Student: How does a binder cover a surface where greasy helical side chains sit beside charged groups and polar loops? The target is a GST N-terminal domain-containing protein from Gammaproteobacteria.

Its sequence is: MSENYTLYQYESCPFCYRVRLFLDEAGITLQLKDTMMDQGAFVELIRGGGSPTVPCLRIEDSSGDVRWLYESLDIIKFLKERKNQGNGFVD

The starting nanobody is: QVQLVESGGALVQPGGSLRLSCAASGRTSIIKEYRWYRQAPGKEREWVAYINLVRDLTLYEDSVKGRFTISRDDARNTVYLQMNSLKPEDTAVYYCAAGEIIGSREILYWGQGTQVTVSS

Structure prediction before any mutation:
Amino acid sequence: MSENYTLYQYESCPFCYRVRLFLDEAGITLQLKDTMMDQGAFVELIRGGGSPTVPCLRIEDSSGDVRWLYESLDIIKFLKERKNQGNGFVD
Amino acid sequence: QVQLVESGGALVQPGGSLRLSCAASGRTSIIKEYRWYRQAPGKEREWVAYINLVRDLTLYEDSVKGRFTISRDDARNTVYLQMNSLKPEDTAVYYCAAGEIIGSREILYWGQGTQVTVSS
């Protein structure tokens, strides 16, 4: 079953740009929320993930359980692993 | 780099009020946010309140919402936790934490804690 991904980020963040560049190169589309321009997104990040830092990937599985994954390189590694498992993603 | 000193913990009766202080010293200009945590005997440390200095945003854990207020005094580099309508369940050591963001990581600086006891 597919997971739902939301990337909490803002435009001028260099680490966020690293993830967005990977998404573009990998052909992955997922929801982006801007924590600088959208205070609601910032509140979601703090309450759910516990830290204000970005980028952070919100991962909702098919049972509705939510995981908050921080750090740009860990996010990229996670998404690469899902692509390798999920057939239909290209590295 | 940053040192935090909490004060104001005391023994109070249920329904009472108490104000905690968290005074920051050192390189305080790097601090963009403060948090209050508490730890009751035999329990894990839990988040209580949050203030973001840049966004002027405050957030609270549900069980303290409406009773506790976090505030700041930038001139004194001090953050406060006003605790009203105190309950025995609020008994804990209260810790102040300050956040510095380096790159994409957050580093927390912690105070030593101050004891709050609510009992008749």
């Amino acid at each position: 079953m597919s997971e739902n991904y939301t990337l909490y980020q803002y435009e001028s963040c260099p680490f966020c740009y690293r993830v967005r560049l990977f998404l573009d190169e990998a052909g992955i589309t997922l929801q982006l929320k801007d924590t600088m321009m959208d205070q609601g997104a910032f509140v979601e990040l703090i309450r759910g993930g516990g830290s204000p830092t970005v980028p952070c990937l919100r991962i909702e599985d098919s049972s509705g359980d939510v995981r908050w994954l921080y750090e740009s390189l860990d996010i990229i590694k996670f998404l690469k692993e899902r692509k390798n498992q999920g057939n239909g993603f290209v590295d | 780099q940053v040192q935090l000193v909490e004060s104001g913990g005391a023994l109070v009766q249920p329904g009472g009020s108490l104000r905690l202080s968290c005074a920051a010293s050192g390189r305080t200009s790097i601090i963009k946010e403060y948090r209050w945590y508490r730890q009751a005997p035999g329990k894990e440390r839990e988040w209580v309140a949050y203030i973001n200095l840049v966004r002027d945003l405050t957030l609270y854990e549900d069980s303290v919402k409406g009773r506790f207020t976090i505030s700041r005094d930038d001139a004194r580099n001090t953050v406060y936790l006003q605790m009203n309508s105190l309950k025995p369940e609020d008994t804990a050591v209260y810790y102040c934490a300050a956040g510095e963001i380096i790159g994409s990581r957050e580093i927390l600086y912690w105070g030593q804690g101050t004891q709050v006891t609510v009992s008749s």

Tutor: It must shield the nonpolar parts from water while giving hydrogen-bond partners to any polar groups it buries. All structures and binding changes here are computed rather than measured. Numbering runs sequentially along each chain, without an antibody scheme, and the parent is the best design so far.

Student: What do E33D, N52D and R105G do in round one?

Tutor: The binder's Glu33 in CDR1, Asn52 in CDR2 and Arg105 in CDR3 rest against the target's Pro52, Phe42 and Glu71, respectively. The variant is predicted to bind worse, so the start remains the parent. It has no dependable pose, and no single swap can be blamed.

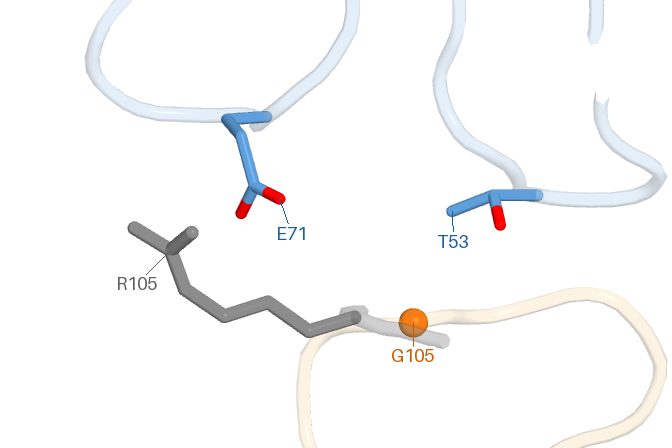
R105G near target Thr53 and Glu71, with the old side chain gray, the new one orange and target residues blue. In every panel, a dashed line is a polar contact in that particular model; the discussion ignores those that don't recur across predictions.

Student: What about S104Q?

Tutor: Ser104 in CDR3 touches target Phe15 and hydrogen-bonds to Glu71. Predicted binding is improved, and this becomes the parent. Gln104 keeps those contacts, lies against target Glu71 and Ser72, and hydrogen-bonds to Ser72's side chain and backbone. Its own backbone bonds to target Thr53. The longer amide probably reaches polar partners that serine cannot.

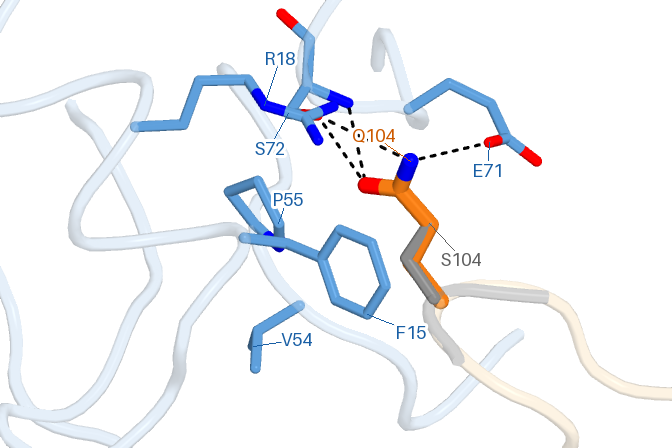
S104Q among target Phe15, Glu71 and Ser72.

Student: How do L59M, Q104H and E106G fare together?

Tutor: Leu59 in CDR2 covers target Val43 and Ile46, Gln104 holds its polar network, and Glu106 in CDR3 hydrogen-bonds to target Ser51 while touching Pro52. The trio comes out far behind in the prediction, without a reliable pose. Disturbing two hydrogen-bonding positions at once may be the cost.

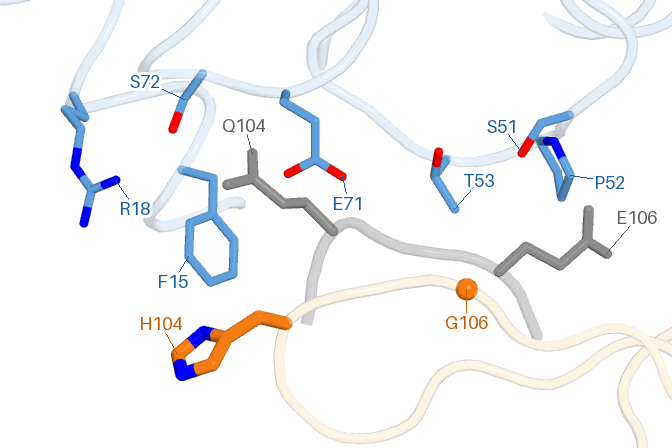
Q104H and E106G near target Ser51, Pro52 and Glu71, overlaid on the parent's pose.

Student: And N52D, R55F and Q104S?

Tutor: Asn52 and Arg55 in CDR2 both touch target Phe42, and Arg55 hydrogen-bonds to the backbone of target Thr35. Gln104 links to target Thr53, Glu71 and Ser72. This variant is much less likely to bind, by the model, and its placement is uncertain. Phenylalanine cannot donate arginine's hydrogen bond, and serine presumably gives up glutamine's reach.

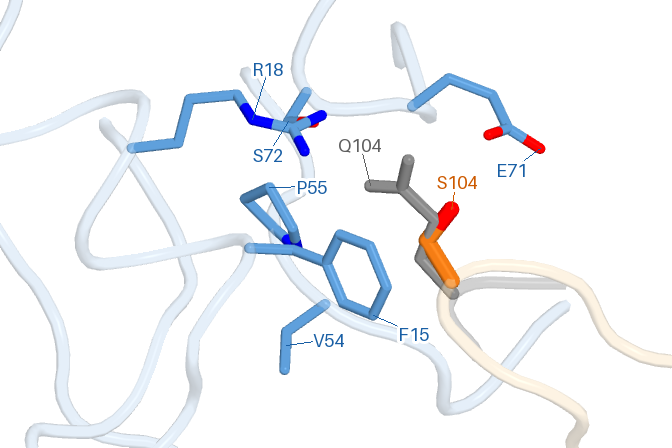
Q104S near target Phe15, Glu71 and Ser72, overlaid on the parent's pose.

Student: Suppose N52D and Q104S come with V54P instead?

Tutor: Binder Val54 has no lasting target contact, while Asn52 and Gln104 have those just described. Predicted binding is again sharply reduced, with no trustworthy pose. Proline might distort CDR2, but its effect cannot be separated from the others.

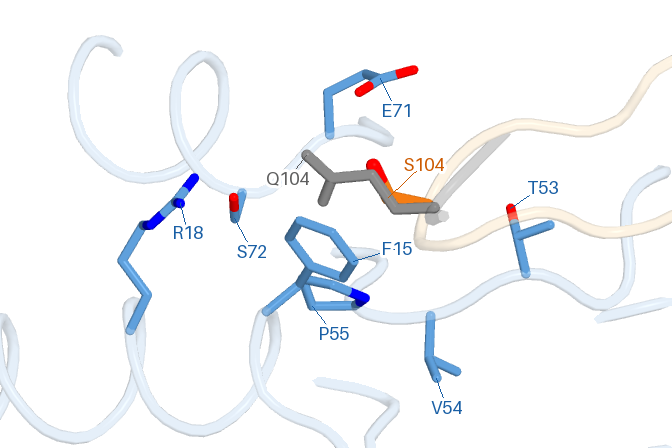
Q104S near target Thr53, Glu71 and Ser72, placed on the parent's pose.

Student: Round six combines E33W, R55H and I101Y. What happens?

Tutor: Glu33 touches target Pro52, Arg55 meets Thr35 and Phe42, and Ile101 in CDR3 leans on target Thr53. The set is predicted to be very damaging. No clear pose emerges, so crowding by three new rings is only a guess.

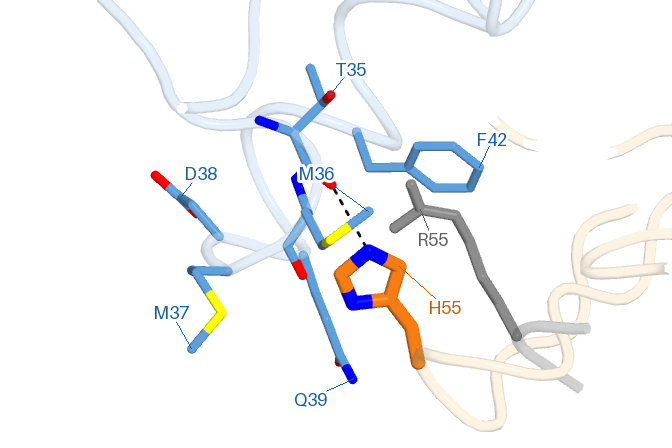
R55H near target Thr35, Met36 and Phe42.

Student: What does E106Y do alone?

Tutor: Glu106 sits against the target loop at Ser51 and Pro52. With tyrosine, the design is predicted to bind far worse and cannot be placed confidently. A bulky phenol seems a poor substitute for a flexible carboxylate accepting serine's hydrogen bond.

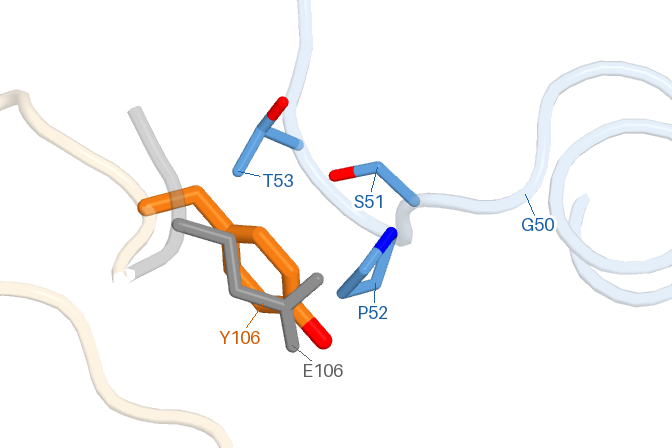
E106Y near target Ser51 and Pro52, overlaid on the parent's pose.

Student: How about G103V, Q104S and R105Y?

Tutor: Binder Gly103 grazes target Phe15, Gln104 makes its hydrogen bonds, and Arg105 forms a salt bridge with target Glu71. Predicted binding is greatly reduced, leaving the geometry unresolved. Lost charge pairing, shorter reach and a stiffer loop could each contribute.

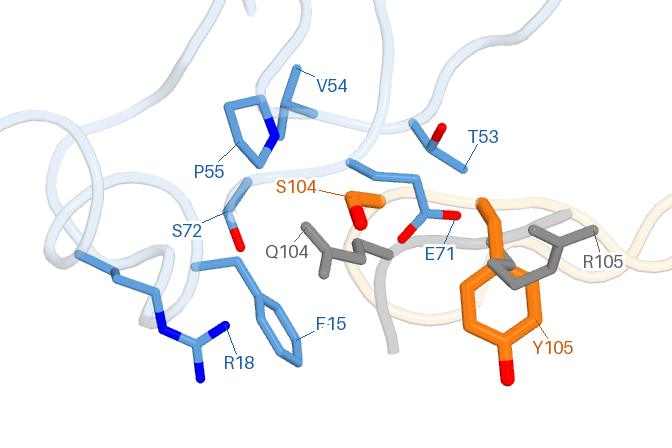
Q104S and R105Y near target Phe15, Glu71 and Ser72, placed on the parent's pose.

Student: And L57Y?

Tutor: Leu57 in CDR2 lies on Phe42 and Val43 of a target helix. Tyrosine comes out far behind in the prediction. There is no dependable pose to inspect, but the ring may be too large for that spot.

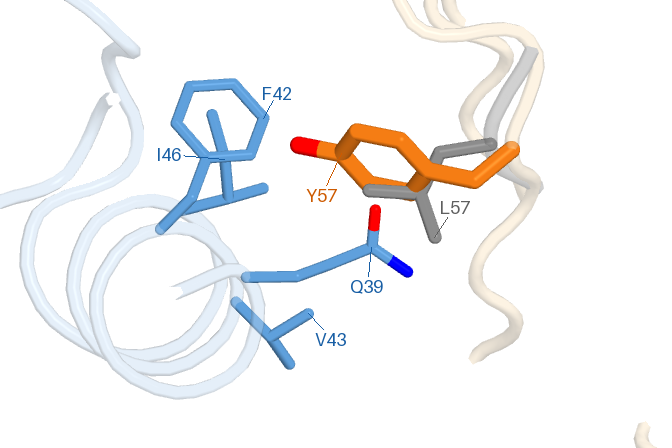
L57Y near target Gln39, Phe42 and Val43, overlaid on the parent's pose.

Student: What comes of Q104M?

Tutor: Gln104 touches target Phe15 while its amide bonds to Glu71 and Ser72. The swap is predicted to be severely damaging, and no firm pose results. Methionine is similar in length but lacks the amide, suggesting that hydrogen bonding matters beyond filling space. The parent still carries only S104Q.

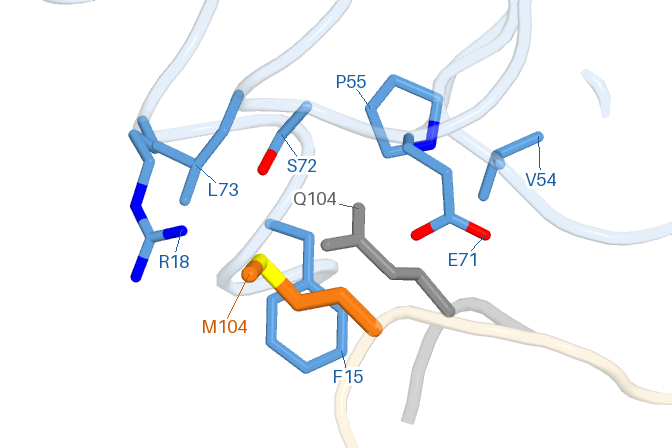
Q104M among target Phe15, Glu71 and Ser72.

Student: Round eleven brings E33R, N52D and L59I. How does it compare?

Tutor: Glu33 touches target Pro52, Asn52 touches Phe42, and Leu59 covers Val43 and Ile46. The variant is predicted to bind far better, and all three swaps carry forward. Arg33 still meets Pro52, Asp52 only brushes Phe42, and Ile59 adds target Arg47 to leucine's partners. Binder Tyr50 gains Phe42, while Leu57 loses Val43. A better fit along the helix is plausible, though no swap is isolated. Asp52 also appears in three losing sets, so its company evidently matters.

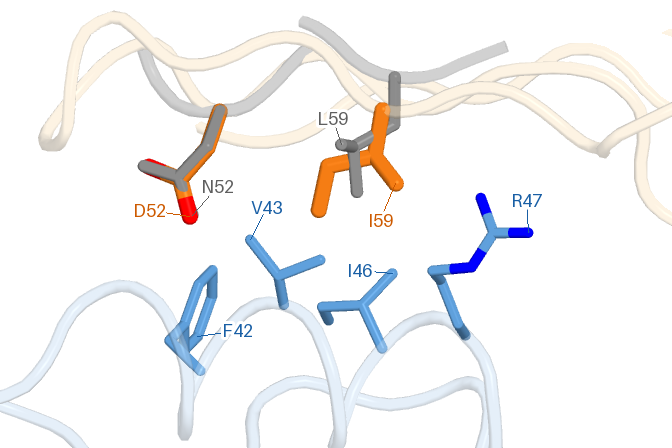
L59I and N52D beside target Phe42, Val43, Ile46 and Arg47.

Student: What follows from R33N?

Tutor: Arg33 rests on target Pro52. Asparagine is predicted to be advantageous and joins the parent. It scarcely reaches Pro52, while binder Asp52 settles against target Phe42. A small neutral residue may let the neighboring loop seat better, though the contacts alone don't explain the gain.

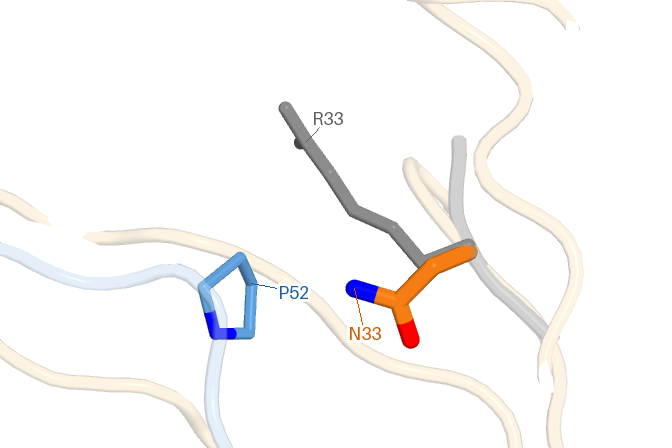
R33N beside target Pro52.

Student: And L57D?

Tutor: Leu57 now lies against target Gln39 and Phe42. Predicted binding is reduced. Asp57 hydrogen-bonds to Gln39 but leaves Phe42, which binder Ile59 picks up. The new bond probably fails to repay the lost nonpolar contact and the cost of stripping water from a charge. Together with the tyrosine result, this points to a medium-sized aliphatic side chain.

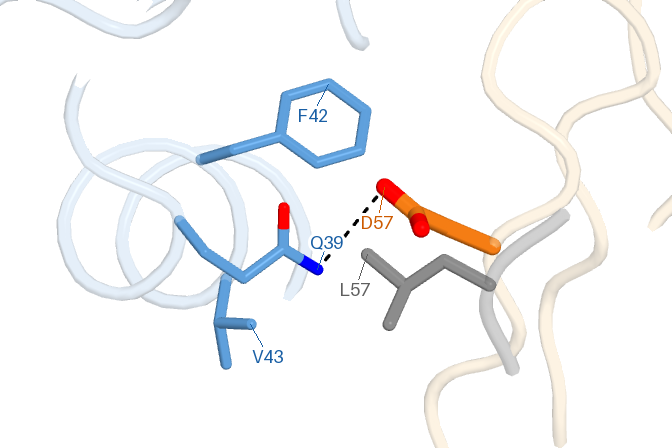
L57D near target Gln39, Phe42 and Val43.

Student: What about N33W, R35H and R105H?

Tutor: Asn33 skims target Pro52, Arg35 in CDR1 hydrogen-bonds to the backbone of target Gly50, and Arg105 pairs with Glu71. The variant is far less likely to bind, by the model. Trp33 covers target Pro52 and Thr53, but His35 hardly meets Gly50, and His105 trades the salt bridge for a hydrogen bond. Binder Trp47 and Tyr50 gain packing while Asp52 and Glu106 lose some. The added aromatic contact apparently cannot offset these combined losses.

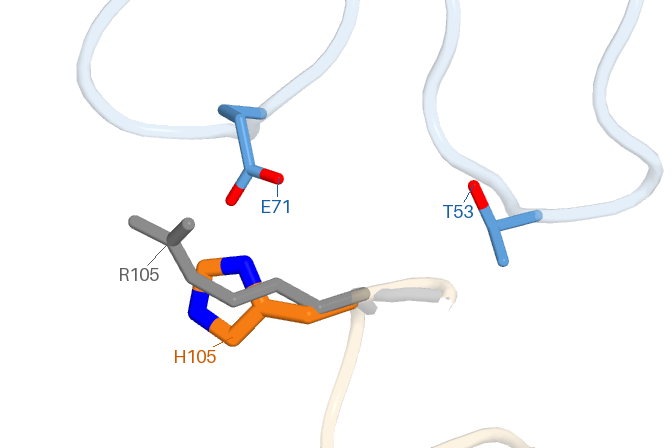
R105H near target Thr53 and Glu71.

Student: How do V54G, R55L and Q104S turn out?

Tutor: Val54 has no steady partner, Arg55 holds target Thr35 and Phe42, and Gln104 bonds to Thr53, Glu71 and Ser72. The set is predicted to bind much worse. Neither Gly54 nor Leu55 keeps steady contact, and Ser104 retains only Phe15 and Glu71. Packing shifts elsewhere too, with binder Ile59 moving from target Ile46 to Phe42. Losing hydrogen bonds in both loops is a likely cause.

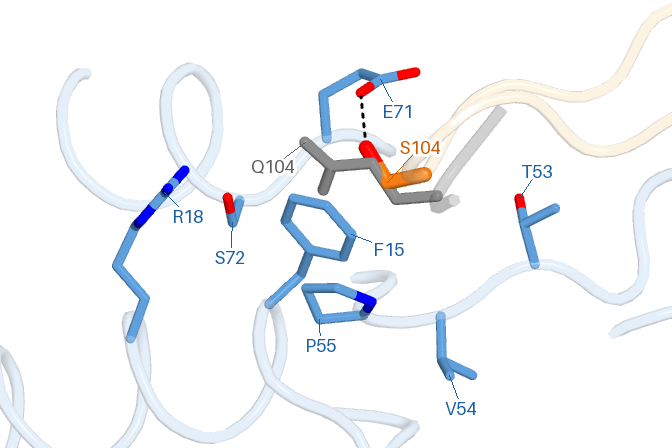
Q104S among target Phe15, Thr53, Glu71 and Ser72.

Student: What does Y50M do?

Tutor: Tyr50 in CDR2 spans target Phe42 and Ile46. Methionine comes out behind in the prediction, so tyrosine stays. Met50 keeps only Ile46, although binder Val54 and Arg55 gain target Met36, and Ile59 gains Phe42. The broad ring probably covers this patch better than a flexible chain.

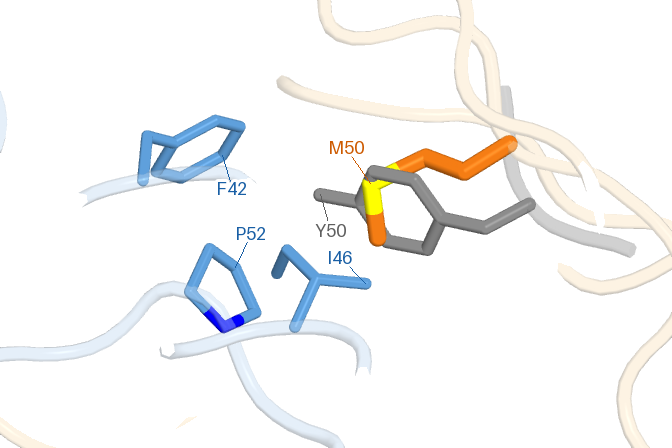
Y50M near target Phe42, Ile46 and Pro52.

Student: Which design ranks highest overall?

Tutor: The parent from round twelve, which differs from the start by E33N, N52D, L59I and S104Q. It is predicted to bind far better than the start, with a confidently modelled interface.

Its sequence is: QVQLVESGGALVQPGGSLRLSCAASGRTSIIKNYRWYRQAPGKEREWVAYIDLVRDLTIYEDSVKGRFTISRDDARNTVYLQMNSLKPEDTAVYYCAAGEIIGQREILYWGQGTQVTVSS

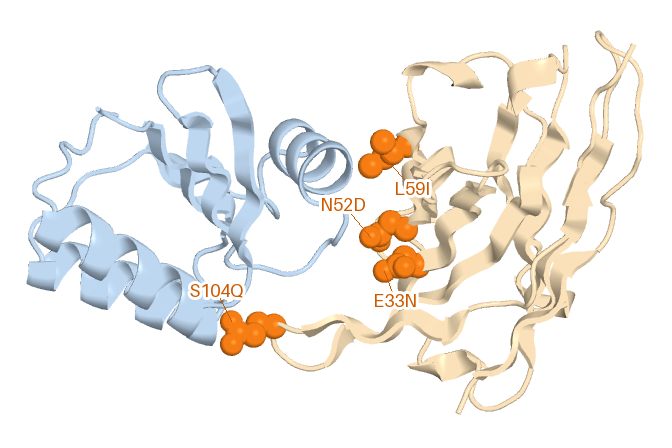
The whole final complex, with the target pale blue, the binder pale orange and side chains that differ from the start as orange spheres.

Student: So what does this target want from a binder?

Tutor: Over the target's Phe42, Val43 and Ile46, the predictions favor a fitted nonpolar cover: aromatic Tyr50 with aliphatic Leu57 and Ile59. Around it, binder Arg55 and Arg35 donate hydrogen bonds to the target backbone, while the framework meets target Arg47 through Tyr60's backbone and an Asp62 salt bridge.

In CDR3 they favor polar matching: Gln104's amide for target Glu71 and Ser72, Arg105's positive charge for Glu71, and Glu106's carboxylate for Ser51. At binder position 33, asparagine is preferred to arginine. Support for Asp52, Ile59 and the interface arginines is less direct, since they change only in combinations.

The predictions argue against tyrosine or aspartate at binder position 57, methionine at 50, serine or methionine at 104, and tyrosine at 106.